The target was an HNH endonuclease from Clostridium, possibly a single domain of it.

Target sequence: MDKKCIVCGHPYPEEHHVVYRSQQSAMINCPHNKIPLCYEHHRGNKSPHMDRNLDVKYKREFQERLEYLFSIKECYLEGEVQAILMIQKKDVRKIVKTLCVVIMGDDVGYKREDIIKQAMGGRLYG

Starting nanobody, numbered sequentially along the chain: QVQLVESGGGVVQPGRSLRLSCAASGSGFDILLMGWYRQAPGKQRELVASIQSNPDITNYADSVKGRFTISRDNSKNTMYLQMNSLKPEDTAVYYCYAHAVDLGGTTVSRPYKYWGQGTQVTVSS

Here is the predicted structure of the unmutated complex.
């Protein structure tokens, strides 16, 4: 598939990670955490690396995506979190291992707000 | 496999104290929740206390609140039940319980439930 920069439509974009590895390494392989940006819009002066307002905009949009993806239930089993985020078992463990558990019948799970905050690197964007 | 081993049970007089321990052994698991159940003769097994892998979150049966304290050391694989002001009604077999998730493979399995073999606590004059 020919992806294009979401800003200008230029072909051959790079993948920008909205939540950085330094912020939450478990999200690096999450497909929802990647957006296609051309070199100028990924690494140049008009990029999220050089423009904090743009960085925050992309993070808010990703957070809204996560809120939608986790909108059906208030609490999720670890396997459901893995499936929704499309990440490996070791990475979902990293997201949830420090969270308080919630009893869900015969199982234990996690609150959606806590999952989203960890996926965003421990903070929410306004 | 997680193996749970209880210790610290015994016979004590009313008003005295006992401390139960539960050591979890094995590899390839994260313990999500641990706790103690008890079963007196002719009664159903009942929750006594539980503690999460985040140790700030504890739960107690009403019948033991203020007398029993569940805790863990800085290791998430060992927990304790300090039982103060023991009463004859506390006489039961006490079972260690854990919910754990297998870390192996690429797909999250449901958490497994594990039980110890039990330790007898008898409160009698």
């Amino acid at each position: 598939m020919d992806k294009k920069c979401i800003v200008c439509g230029h072909p051959y974009p790079e993948e920008h990670h909205v939540v950085y590895r330094s912020q939450q390494s478990a999200m690096i392989n999450c497909p929802h955490n990647k957006i296609p940006l051309c070199y100028e819009h990924h690494r140049g002066n008009k990029s999220p690396h050089m423009d904090r307002n743009l960085d925050v905009k992309y993070k808010r949009e990703f957070q809204e995506r996560l809120e939608y993806l986790f909108s059906i239930k208030e609490c999720y089993l670890e396997g459901e979190v893995q499936a929704i985020l499309m990440i490996q078992k070791k990475d979902v463990r990293k997201i949830v291992k420090t969270l308080c558990v919630v009893i869900m019948g015969d199982d234990v799970g996690y609150k959606r707000e806590d999952i989203i905050k960890q996926a965003m690197g421990g903070r929410l964007y306004g | 496999q997680v193996q749970l081993v209880e210790s610290g049970g015994g016979v004590v007089q009313p008003g005295r104290s006992l401390r139960l321990s539960c050591a979890a052994s094995g590899s390839g698991f994260d313990i999500l929740l641990m706790g103690w159940y008890r079963q007196a003769p002719g009664k159903q097994r009942e929750l006594v206390a539980s503690i999460q892998s985040n140790p700030d979150i504890t739960n107690y049966a009403d019948s033991v609140k203020g007398r029993f304290t569940i805790s863990r050391d800085n290791s998430k694989n060992t927990m304790y039940l300090q039982m103060n002001s023991l009463k004859p009604e506390d006489t039961a077999v006490y079972y260690c319980y854990a919910h754990a998730v297998d870390l192996g493979g690429t797909t999250v399995s449901r958490p497994y439930k594990y039980w110890g073999q039990g330790t007898q606590v008898t409160v009698s004059s």

Nothing was measured in a lab, so every structure and every effect described here is a computer prediction.

When Ile57Val and Val108Ile were put into the binder, predicted affinity for the target rose. In CDR2, the smaller Val57 still lay against the target's Cys100. In CDR3, the binder's Val108 had rested on target residues Glu78, Gly79, Gln82 and Lys89, whereas isoleucine only grazed the last two. Its neighbor Ser109 gained a hydrogen bond to Glu78, and Thr107 switched its backbone hydrogen bond from Lys89 to Gln82, although the binder's Arg110 lost a salt bridge to the target's Asp107. The loop may have settled into a better fit. This variant became the template.

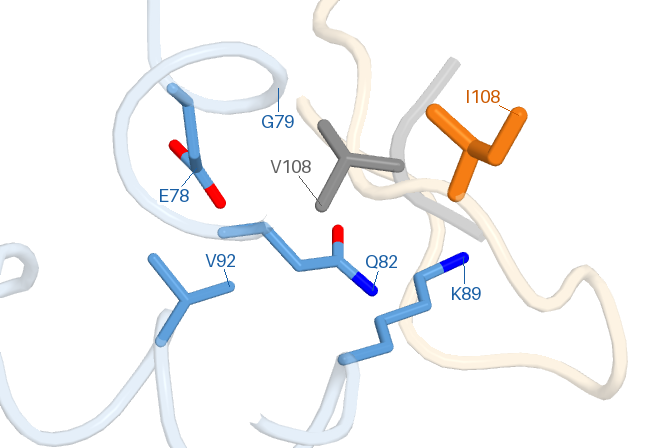
Val108Ile near the target's Glu78, Gly79, Gln82 and Lys89, with the old side chain in gray, the new one in orange and target residues in blue. These views use one predicted model apiece and draw its polar contacts as dashes; some don't hold up in repeat predictions, and the text doesn't count them.

For Leu103Asp with Ser109Arg, both in CDR3, the predicted binding outlook was strongly negative. No reliable bound structure emerged. In the template, Leu103 lay against the target's Arg93, while Ser109 touched Glu78 and Lys89 and made backbone hydrogen bonds with Gly79 and Gln82. Aspartate offered less nonpolar surface than leucine, and arginine may have been too long for serine's place.

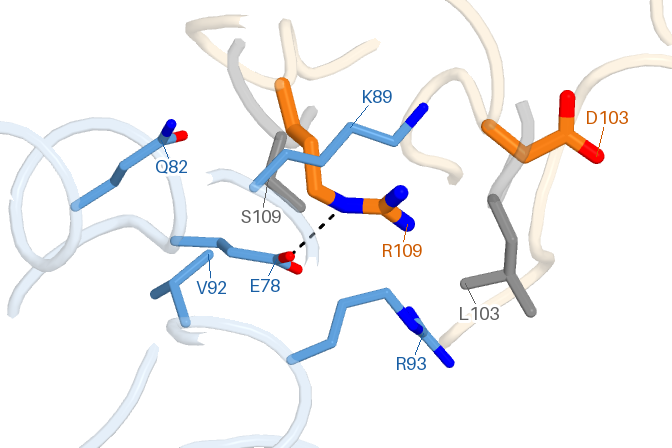
Leu103Asp and Ser109Arg with the target's Glu78, Gln82, Lys89 and Arg93.

In the Ile108Asn and Ser109Gly variant, modelled recognition of the target was far poorer than in the template. The binder could not be placed with any certainty. Asparagine made a lightly touching hydrophobic residue polar, and glycine removed the side chain that bonded to the target's Glu78. Glycine also frees the backbone, which may have loosened this stretch of CDR3.

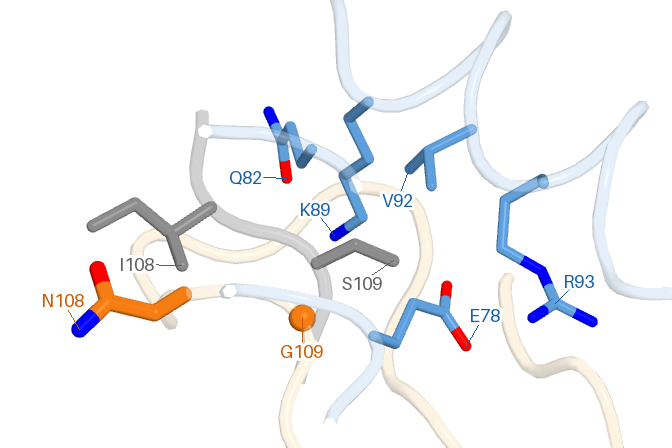
Ile108Asn and Ser109Gly laid onto the template's pose, near the target's Glu78, Gln82 and Lys89.

The Thr107Tyr and Ile108Leu variant's predicted affinity decreased sharply, and its position on the target was left unresolved. Thr107 had held the target's Gln82 through a backbone hydrogen bond, which needs no large side chain. A tyrosine ring may have been hard to accommodate there, though leucine's different branching at 108 could also have mattered.

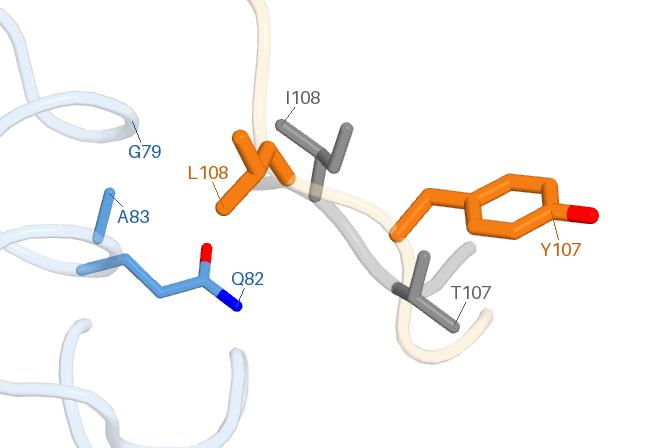
Thr107Tyr and Ile108Leu beside the target's Gly79, Gln82 and Ala83.

Putting Asp30Ser and Val101Ile into the binder made expected affinity fall steeply. Both original residues had met the target's Arg93, Asp30 from CDR1 with a salt bridge and the binder's Val101 from CDR3 with nonpolar contact. Serine removed the negative charge and isoleucine added bulk. Either could explain why the model found no dependable way to dock the variant.

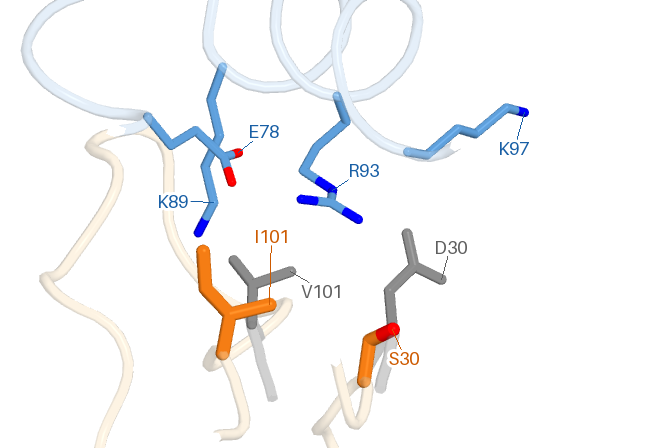
Asp30Ser and Val101Ile with the target's Glu78, Lys89, Arg93 and Lys97.

The computed binding outlook for Leu32Phe with Leu103Ile was negative. In CDR1, phenylalanine leaned on the target's Val101 and Val108, which leucine had only brushed, and CDR2 picked up contacts with the target's Thr98 and Leu99. However, the binder's Ile103 lost leucine's hold on Arg93, and Asp30 fitted less closely against the same arginine. The new contacts apparently did not make up for that.

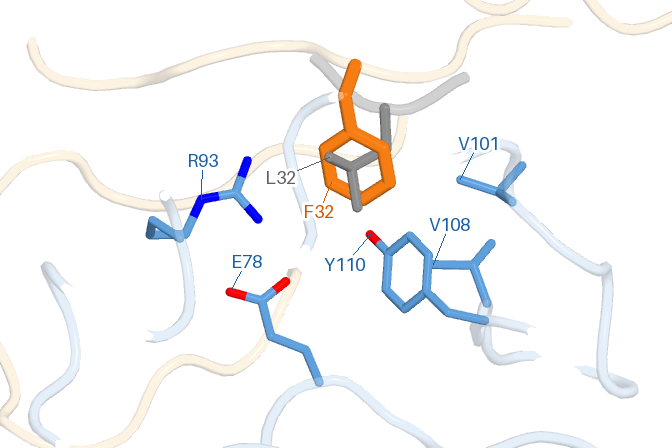
Leu32Phe among the target's Glu78, Arg93, Val101, Val108 and Tyr110.

With Thr106Ser and Ser109Ala, predicted recognition was poorer than in the template. Ser106 made a backbone hydrogen bond to the target's Lys89, which threonine had hardly reached. Ala109 kept the backbone bonds to Gly79 and Gln82 and still rested on Glu78, but lost the hydrogen bond to Glu78 and the contact with Lys89. The pairing left open which substitution was responsible.

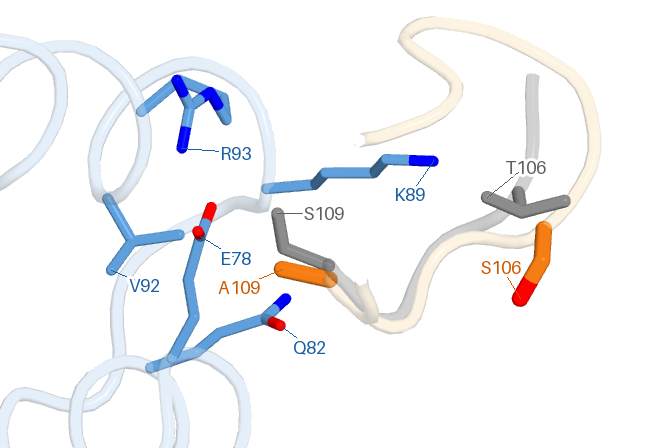
Thr106Ser and Ser109Ala near the target's Glu78, Gln82 and Lys89.

The modelled affinity of the Asp30Asn and Leu33Ser variant decreased greatly, with no trustworthy complex to inspect. Asparagine is close to aspartate in shape but cannot form a salt bridge with the target's Arg93. Leu33, also in CDR1, had skimmed the target's Val101, Ile103 and Val108, a hydrophobic patch that a small, polar serine would be expected to suit poorly.

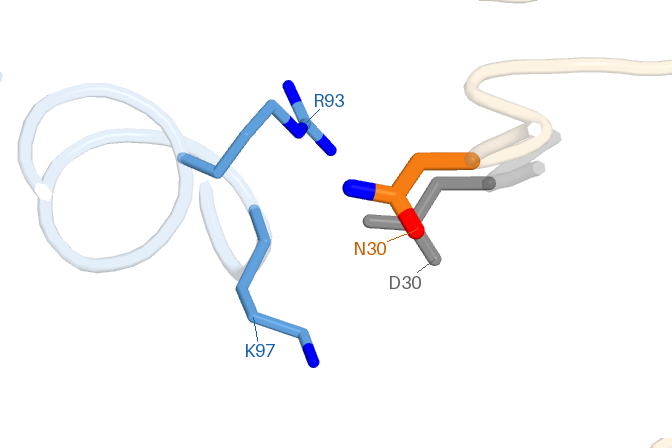
Asp30Asn laid onto the template's pose, beside the target's Arg93 and Lys97.

When Gly104Thr and Ser109Thr went into the binder, predicted affinity fell. Thr104 gained a backbone hydrogen bond to the target's Lys89, but Thr109 kept none of serine's contacts. The binder's Thr107 also lost its bond to Gln82, and Asp30 sat less snugly on Arg93, while Ile108 gained contact with Gly79. Threonine's extra methyl group may have been enough to push position 109 off the surface.

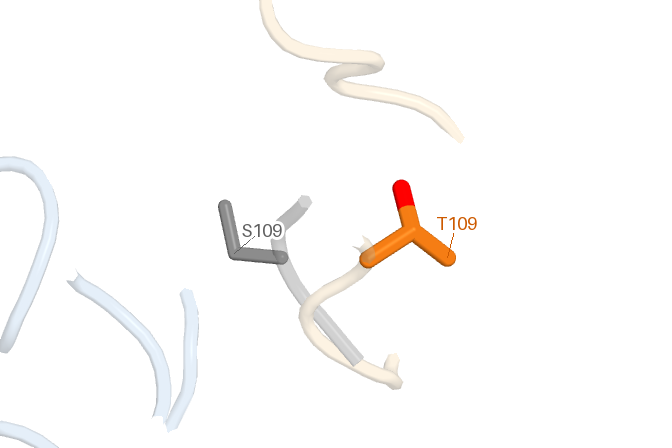
Ser109Thr, with the old binder laid onto the new pose and no target residue close enough to be drawn.

For Val101Gln with Ser109His, the predicted outlook was very unfavorable. Glutamine put a longer, polar side chain where the binder's valine had pressed against the target's Arg93, and histidine put a ring where serine had nestled by Glu78 and Lys89. Crowding was a plausible cause, but the binding geometry was too uncertain to confirm it.

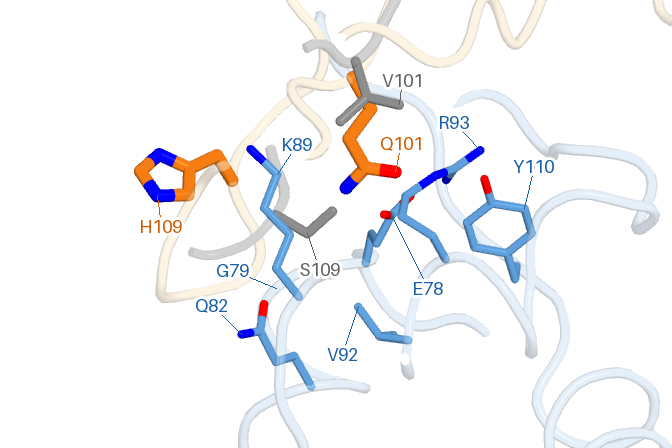
Val101Gln and Ser109His laid onto the template's pose, near the target's Glu78, Lys89 and Arg93.

In the Asp30Ser and Asp102Gly variant, computed recognition was much weaker than in the template, and no convincing binding mode was found. Asp30 had paired with the target's Arg93, and Asp102 in CDR3 had made a backbone hydrogen bond to Lys89. Removing two negative charges opposite these basic residues probably cost electrostatic attraction.

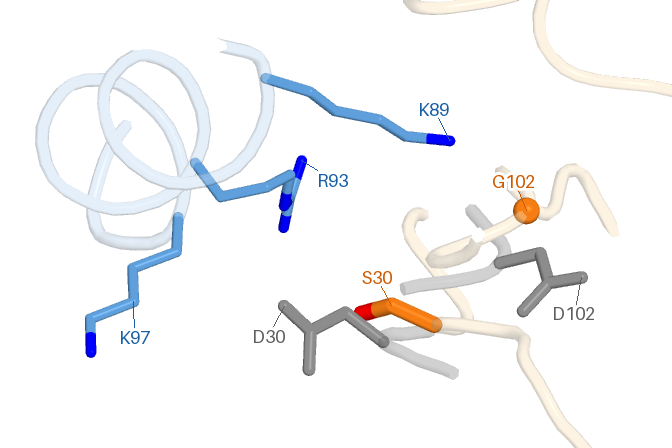
Asp30Ser and Asp102Gly with the target's Lys89, Arg93 and Lys97.

The Leu33Ile and Leu103Pro variant's expected affinity dropped a long way. The model gave no firm placement. Isoleucine was a conservative change at a position only loosely touching the target's hydrophobic patch. Proline was more drastic, removing the leucine that lay on the target's Arg93 and restricting the CDR3 backbone, so it was the likelier cause.

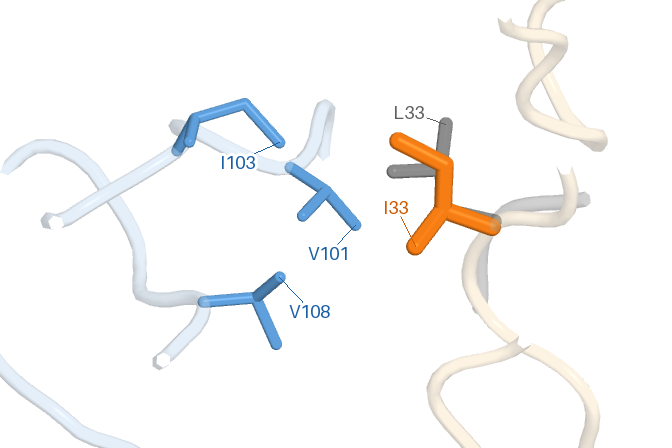
Leu33Ile facing the target's Val101, Ile103 and Val108.

With Leu33Ile and Ser109Leu in the binder, predicted affinity plunged, again without a credible bound structure. Position 33 stayed hydrophobic, but leucine at 109 could not make serine's hydrogen bond to the target's Glu78 and needed much more room. Arginine, histidine and threonine there had also accompanied losses, suggesting a tight limit on size.

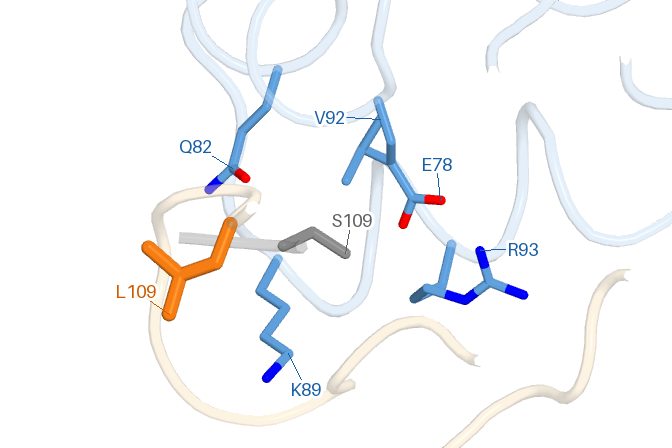
Ser109Leu laid onto the template's pose, near the target's Glu78, Gln82 and Lys89.

The modelled binding outlook for Leu33Ile with Thr107Gly was positive. Ile33 settled against the target's Val101, where leucine had made only glancing contact. Gly107 kept the backbone hydrogen bond to Gln82, showing that it did not need threonine's side chain, although the binder's Gln52 lost contact with Cys100. Since Ile33 was tolerated here, its earlier partners, Pro103 and Leu109, probably caused those losses. This variant became the template.

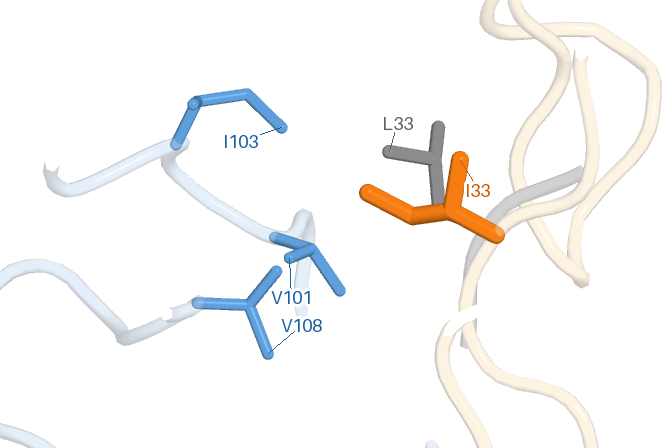
Leu33Ile alongside the target's Val101, Ile103 and Val108.

In the Asp30Val and Leu32Phe variant, predicted recognition was far below that of the new template. Asp30 had been forming salt bridges with both Arg93 and Lys97 of the target, and valine could make neither. The binder could not be positioned reliably. Phe32 had allowed a defined complex earlier, so suspicion fell mainly on the missing charge.

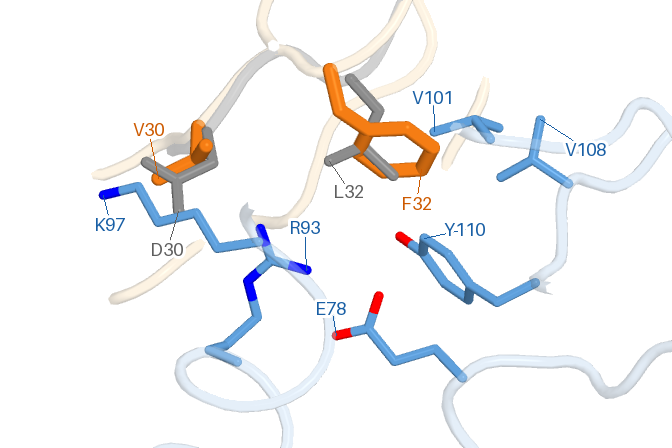
Asp30Val and Leu32Phe laid onto the template's pose, with the target's Arg93, Lys97, Val101 and Val108.

The Ser109Ala and Pro111Thr variant's predicted affinity increased. Ala109 gave up the hydrogen bonds to the target's Glu78 and Gly79, but still rested on Glu78 and kept the backbone bond to Gln82. Thr111 lay on the target's Val108, as proline had. Elsewhere in the binder, Asp102 gained a salt bridge to Lys89, Ile108 met Gly79 and Gln52 regained Cys100, while Ile33 slipped off the target's Val101. Ala109 had been part of a loss earlier, so context seemed to matter: replacing the rigid proline may have let CDR3 adjust. Both substitutions were carried into the template.

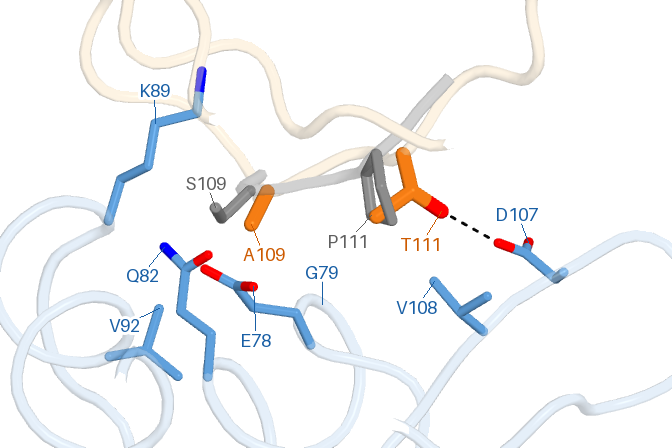
Ser109Ala and Pro111Thr with the target's Glu78, Gly79, Gln82, Lys89 and Val108.

When Ser53Thr and Val101Ala were put into the binder, computed affinity fell. Position 53 in CDR2 had no lasting target contact with either residue, and Ala101 still touched the target's Arg93. The binder's Gln52 lost Cys100 and Ile108 lost Gly79, while Ala109 gained a backbone bond to Gly79. These shifts did not clearly explain the decline, and the template was kept.

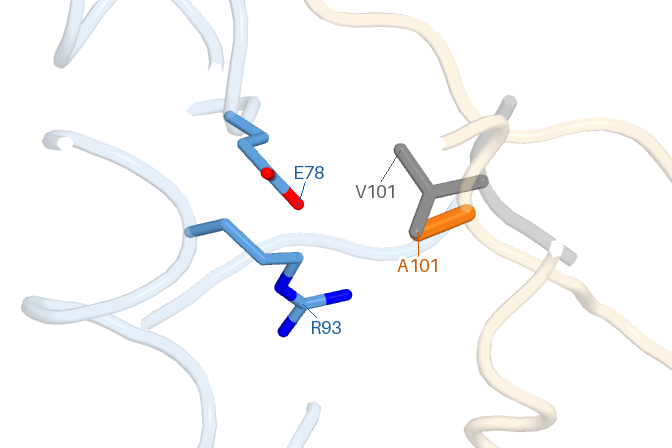
Val101Ala near the target's Glu78 and Arg93.

The best design overall was the template carrying Leu33Ile, Ile57Val, Thr107Gly, Val108Ile, Ser109Ala and Pro111Thr. It was predicted to bind far better than the starting nanobody, with moderate confidence in its interface.

Final sequence: QVQLVESGGGVVQPGRSLRLSCAASGSGFDILIMGWYRQAPGKQRELVASIQSNPDVTNYADSVKGRFTISRDNSKNTMYLQMNSLKPEDTAVYYCYAHAVDLGGTGIARTYKYWGQGTQVTVSS

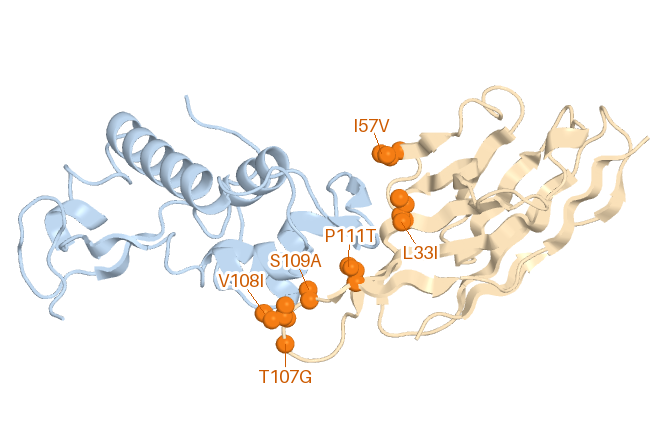
The whole final complex, with the target in pale blue, the binder in pale orange and side chains that differ from the start as orange spheres.

Because substitutions came in pairs, the lessons for single positions are inferences. The predictions favored acidic binder residues opposite the target's basic ones, with Asp30 pairing with Arg93 and Asp102 with Lys89. Every variant that replaced Asp30 fared far worse. They also favored medium-sized hydrophobic side chains against Arg93, where no variant replacing the binder's Val101 or Leu103 improved on its template.

Along the target's Glu78, Gly79 and Gln82, the predictions favored a close-fitting CDR3 held by backbone hydrogen bonds, with glycine at 107, isoleucine at 108 and serine or, alongside Thr111, alanine at 109. On the other part of the site, the binder's Gln52 bonded to the backbone of the target's Val101, His99 and Thr111 covered the target's Val108, and Lys113 paired with Asp106.

The changes to avoid, on these predictions, were removing the charge at binder position 30, putting glycine or anything larger than serine at 109, introducing proline at 103, and trading a close fit on the target's Arg93 for extra contacts elsewhere.